# A minibinder at the surface of a bacterial HIT family protein

The starting design is a helical minibinder of 86 residues that lays its second helix across the target, a bacterial HIT family protein, with support from its third and fifth helices. All structures and changes in binding described here come from computation, not measurement.

Target sequence: MIAANPNCQFCTLPLSRCLRESDTCFTIHDAYPVTPLHTLIIPKRHVETYFDLNLEERRDVERHLMAERRAIITADCLVTGFNIGINCGEAAGQTVMHCHIHLIPRRSGDMDDPRGGVRGVLPDKRIY

Starting design: GGKKLAEIYLKAMSKEHLIYLQYYFFVKAEQTKDKEDKEIYKKLFEIVKGSGGDKEKVKEALSGVSNEKVFEKLLEVQKEVLEMLQ

On binder helix 2, Ile19, Tyr20 and Tyr23 gather around target Leu37, Phe26 rests on target Ala71 and Thr74, and Glu30 pairs with target Arg20 and Arg70. Residues belong to the binder unless assigned to the target. Each variant is built on and compared with the template, the best design so far.

## 1. Position 31

Arginine in place of Gln31 is predicted to destabilize the complex. It keeps the hydrogen bond to the backbone of target Glu21 but brings positive charge beside target Arg20, which loses its salt bridge to binder Glu30. Repulsion is a likely cause.

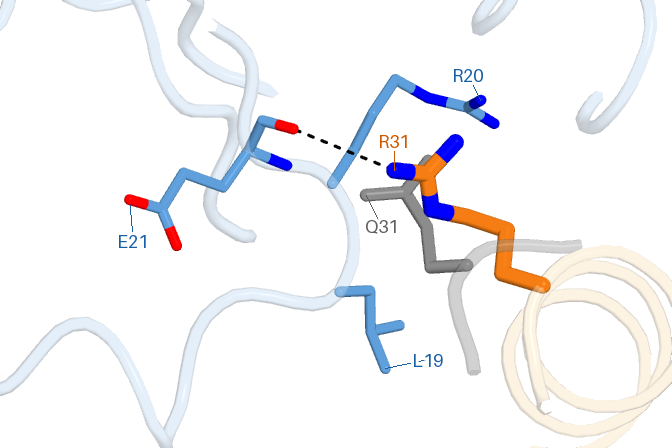
Arginine (orange) in place of Gln31 (gray), with target Leu19, Arg20 and Glu21 (blue). In every panel, a dashed line is a polar contact in that particular model; only those that persist from model to model count as bonds in the text.

## 2. Positions 19 and 24

Leucine in place of Ile19 with phenylalanine in place of Tyr24 is expected to hurt. In the template, Ile19 touches target Leu37 and Asp76, and Tyr24 touches target Leu19. Although both mutations are conservative, the variant cannot be placed reliably, so its contacts are unknown.

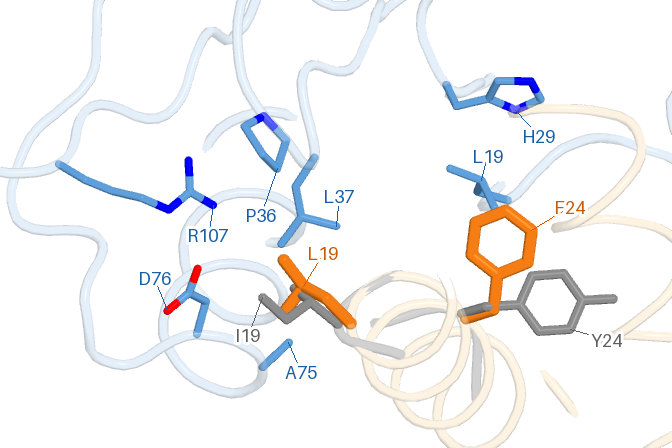
Leucine at 19 and phenylalanine at 24, near target Leu19, Leu37 and Asp76.

## 3. Position 45

With arginine in place of Phe45, the predicted effect is negative. The original ring, on helix 3, covers target Thr74. The new arrangement is uncertain, but a flexible, charged side chain may suit the threonine's methyl group less well.

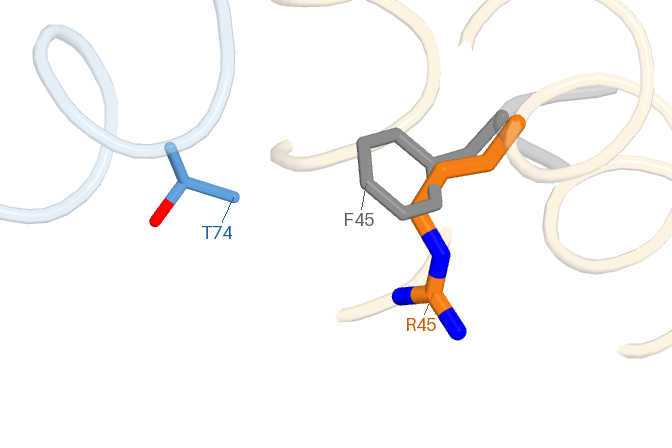
Arginine in place of Phe45, beside target Thr74.

## 4. Positions 19 and 27

Phenylalanine in place of Ile19 and glutamine in place of Val27 are predicted to destabilize the complex greatly. One adds bulk near target Leu37; the other adds polarity where valine meets target Leu19 and Arg20. No dependable structure emerges, and either could be responsible.

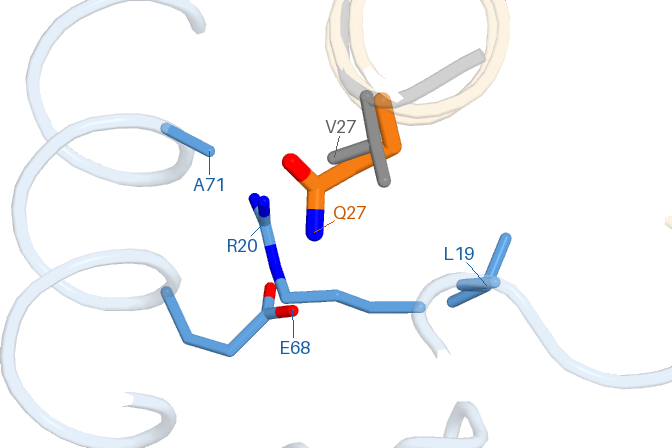
Glutamine at 27, overlaid on the template's pose near target Leu19 and Arg20.

## 5. Positions 19, 28 and 30

Combining phenylalanine in place of Ile19, asparagine in place of Lys28 and aspartate in place of Glu30 is expected to hurt severely. The geometry is unresolved. The ring may crowd target Leu37, while the shorter side chains may fall short of the target's Cys18 backbone and arginines.

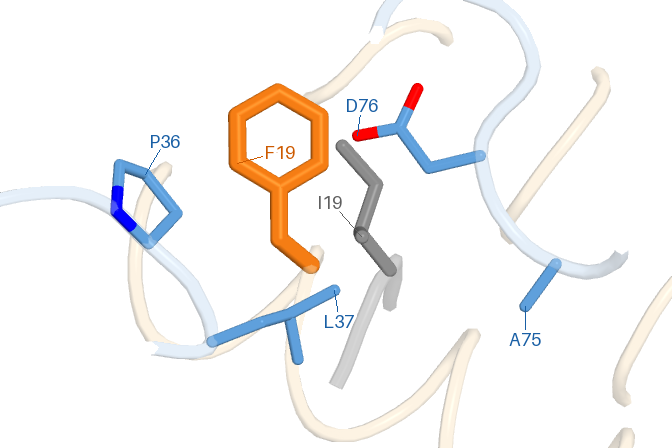
Phenylalanine at 19, among target Pro36, Leu37, Ala75 and Asp76.

## 6. Positions 15 and 77

For arginine in place of Lys15 with phenylalanine in place of Val77, the predicted effect is strongly negative. Neither original residue touches the target consistently, and the variant's placement is uncertain, so contacts do not explain this result.

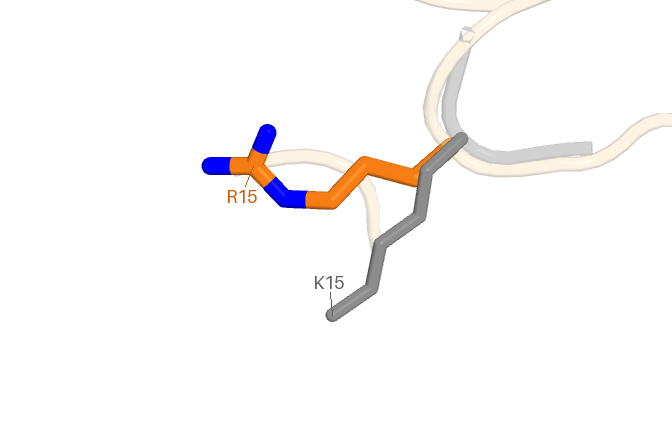
Arginine at 15, overlaid on the template's pose, with no target residue nearby.

## 7. Position 45

Glutamine in place of Phe45 is predicted to destabilize the complex sharply. New contacts cannot be assigned, but the similar direction with arginine suggests that a hydrophobic side chain is needed here, whether to cover target Thr74 or to support the binder's fold.

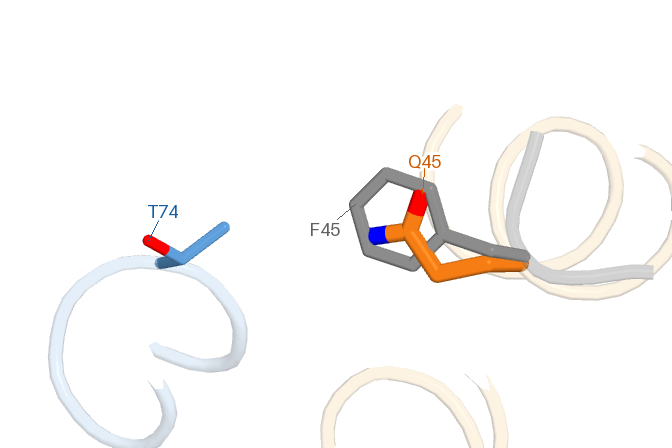
Glutamine at 45, overlaid on the template's pose beside target Thr74.

## 8. Positions 19, 30 and 45

Leucine in place of each of Ile19, Glu30 and Phe45 is expected to hurt greatly. Although no reliable structure results, leucine cannot reproduce the salt bridges to target Arg20 and Arg70. Altered packing against target Leu37 and Thr74 may also contribute.

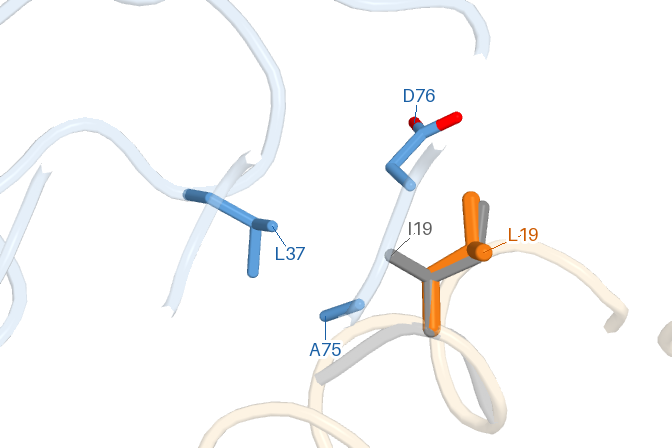
Leucine at 19, overlaid on the template's pose near target Leu37, Ala75 and Asp76.

## 9. Positions 19 and 26

Tyrosine in place of Ile19 with leucine in place of Phe26 has a strongly negative predicted effect. The pair adds a ring near target Leu37 and removes one from target Ala71 and Thr74. Either might spoil the fit, though the resulting arrangement is unclear.

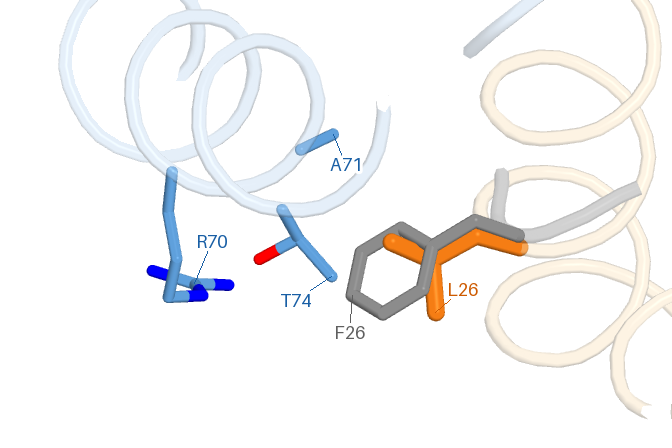
Leucine at 26, with target Arg70, Ala71 and Thr74.

## 10. Position 22

Isoleucine in place of Gln22 is predicted to stabilize the complex. It gives up a hydrogen bond to the backbone of target Thr74 but stays against target Ala75, whose methyl group plausibly favors a nonpolar neighbor. Binder Ile19 now reaches that alanine too, and Tyr20 gains contact with target Pro36 and a hydrogen bond to the backbone of target Leu37. These gains apparently outweigh contacts lost by Lys28 and Gln31. This variant becomes the template.

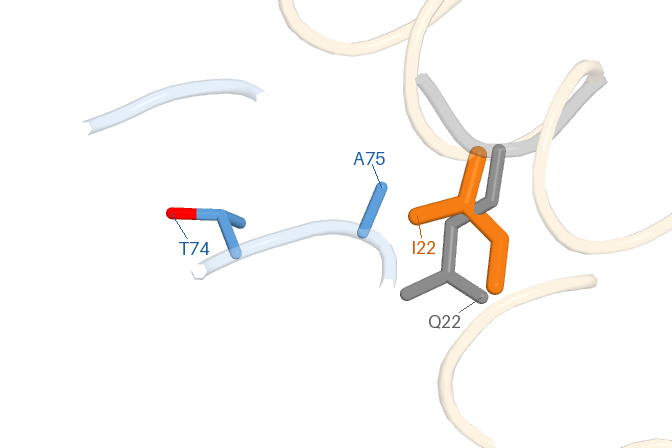
Isoleucine in place of Gln22, beside target Thr74 and Ala75.

## 11. Positions 23 and 24

Isoleucine in place of Tyr23 with phenylalanine in place of Tyr24 is expected to hurt badly. Tyr23 lies among target Leu19, His29, Leu37, Ala71 and Ile72 and hydrogen-bonds to target Glu68. The variant's position is uncertain, but isoleucine lacks both the reach and the hydroxyl for that role.

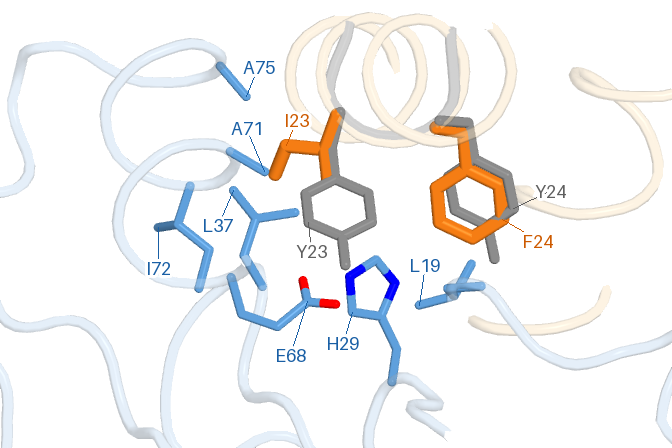
Isoleucine at 23 and phenylalanine at 24, overlaid on the template's pose near target Leu19, Leu37 and Glu68.

## 12. Positions 16, 23 and 27

Together, aspartate in place of Glu16, phenylalanine in place of Tyr23 and leucine in place of Val27 are predicted to destabilize the complex greatly. Phenylalanine cannot hydrogen-bond to target Glu68. Without a trustworthy structure, however, disturbed packing at target Pro36 or Arg20 remains possible too.

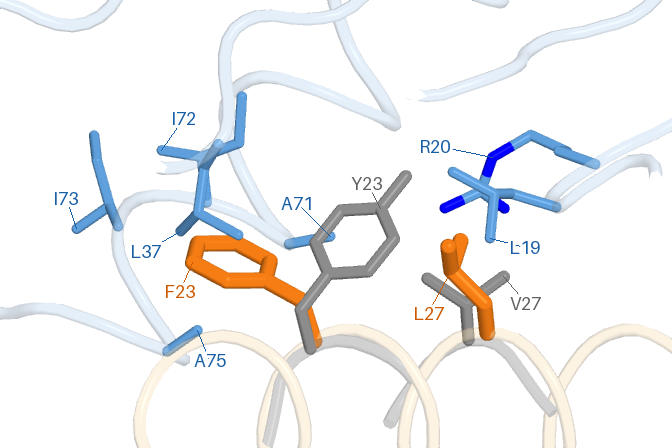
Phenylalanine at 23 and leucine at 27, overlaid on the template's pose near target Arg20, Leu37 and Ala71.

## 13. Positions 20 and 27

With leucine in place of both Tyr20 and Val27, the predicted effect is strongly negative. Tyr20 rests against target His29, Pro36 and Leu37, bonding to the last one's backbone. The new contacts are unknown; losing this ring or crowding target Arg20 could account for the result.

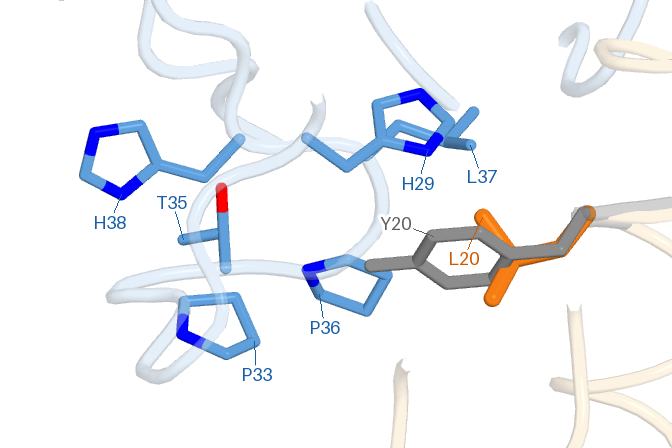
Leucine at 20, overlaid on the template's pose near target His29, Pro36 and Leu37.

## 14. Positions 24 and 27

Leucine in place of Tyr24 with threonine in place of Val27 is expected to help. Tyr24 lies against target Leu19 and His29, and Val27 against target Arg20, whereas their replacements only graze the target. These lighter contacts do not explain the gain, and neither mutation can be credited alone. Both enter the template.

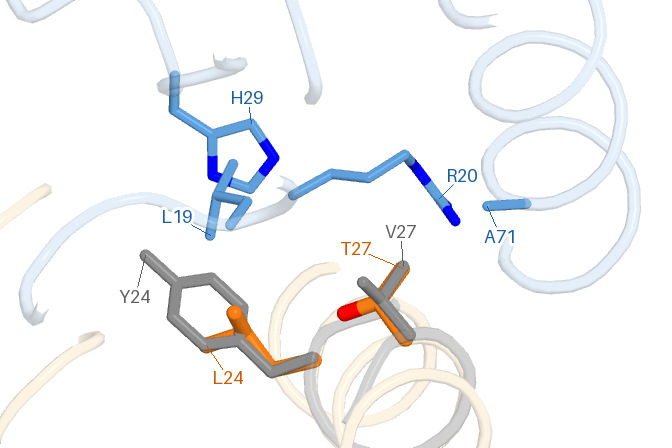
Leucine at 24 and threonine at 27, with target Leu19, Arg20, His29 and Ala71.

## 15. Positions 20, 22 and 30

Tryptophan in place of Tyr20, tyrosine in place of Ile22 and aspartate in place of Glu30 are predicted to destabilize the complex severely. No clear binding arrangement emerges. Larger rings may crowd target Leu37 and Ala75, and the shorter acid may reach the target's arginines poorly.

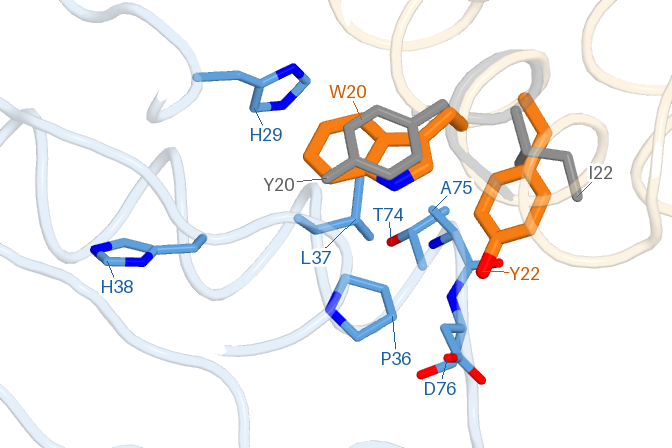
Tryptophan at 20 and tyrosine at 22, overlaid on the template's pose near target His29, Leu37 and Ala75.

## 16. Position 22

Phenylalanine in place of Ile22 is expected to hurt greatly. The ring touches target Thr74 as well as Ala75, but binder Ile19 loses that alanine, and Lys49 loses its hydrogen bond to the threonine's backbone. Extra bulk here seems to displace neighboring interactions.

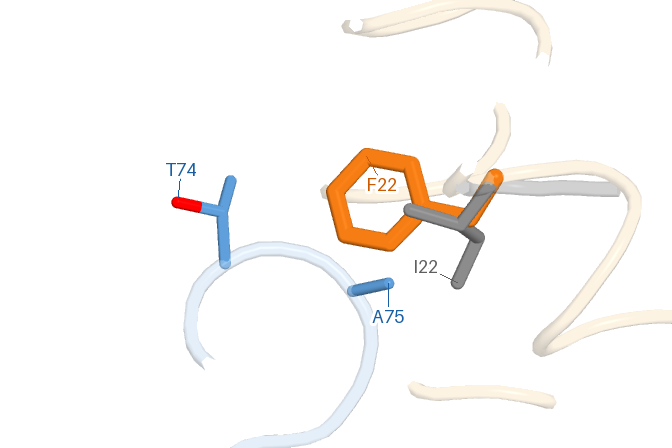
Phenylalanine in place of Ile22, beside target Thr74 and Ala75.

## 17. Positions 55, 64 and 67

For proline in place of Lys55, glutamate in place of Gly64 and lysine in place of Asn67, the predicted effect is positive. These sites, in helix 4 and a loop, make no lasting target contact before or after. Lys49 gains packing against target Thr74, which suggests an indirect effect through the binder's fold. All three mutations are carried forward.

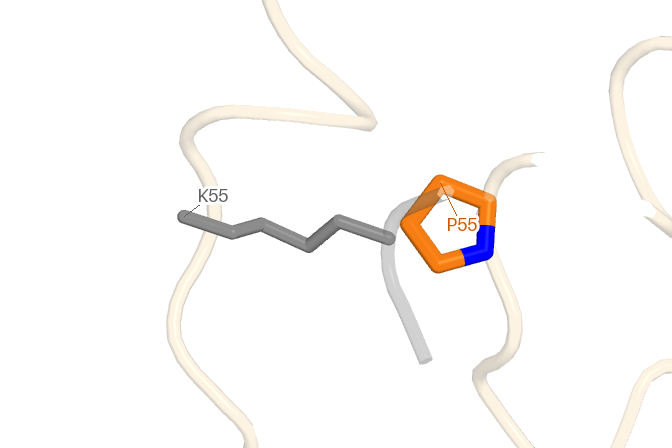
Proline at 55, with no target residue nearby.

## 18. Positions 27 and 49

Tyrosine in place of Thr27 with threonine in place of Lys49 is predicted to destabilize the complex greatly. The structure is uncertain, but the ring may crowd target Leu19 and Arg20, and a short threonine probably cannot reach target Thr74 as lysine does.

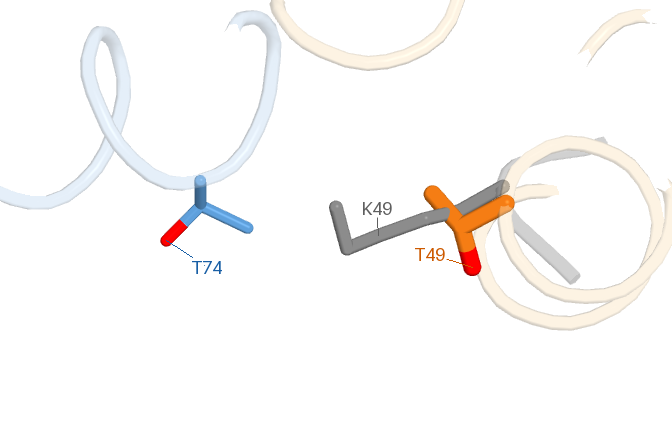
Threonine at 49, overlaid on the template's pose near target Thr74.

## The resulting design

Variant 17 is the best overall, predicted to form a far more stable complex than the starting design, with a confidently modelled interface. It carries Ile22, Leu24, Thr27, Pro55, Glu64 and Lys67.

Final sequence: GGKKLAEIYLKAMSKEHLIYLIYLFFTKAEQTKDKEDKEIYKKLFEIVKGSGGDPEKVKEALSEVSKEKVFEKLLEVQKEVLEMLQ

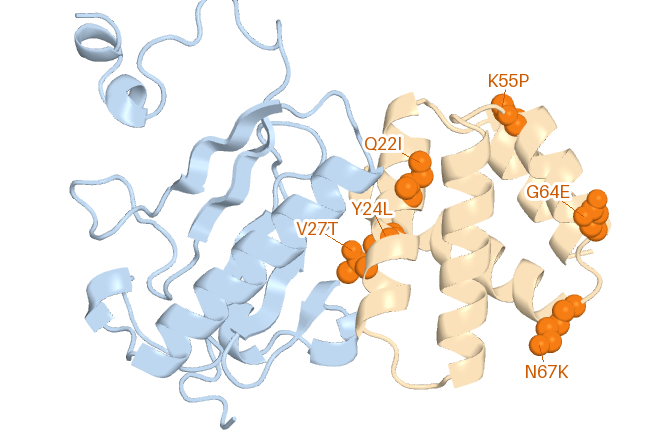
The final complex, with the target pale blue, the binder pale orange and the mutated side chains as orange spheres.

The predictions favor a helix with compact, branched hydrophobic residues at 19 and 22 against target Ala75, and tyrosines at 20 and 23 that combine packing around target Leu37 with hydrogen bonds to its backbone and to target His29 and Glu68. Phe26, Phe45 and Lys49 surround target Thr74, while Glu30 complements target Arg20 and Arg70. Single mutations support the preferences at 22, 31 and 45; the others are inferred from contacts and combined changes. The predictions argue against positive charge at 31, polar residues at 45 and aromatic bulk at 22, and more tentatively against rings at 19, larger residues at 27 or a shortened acid at 30.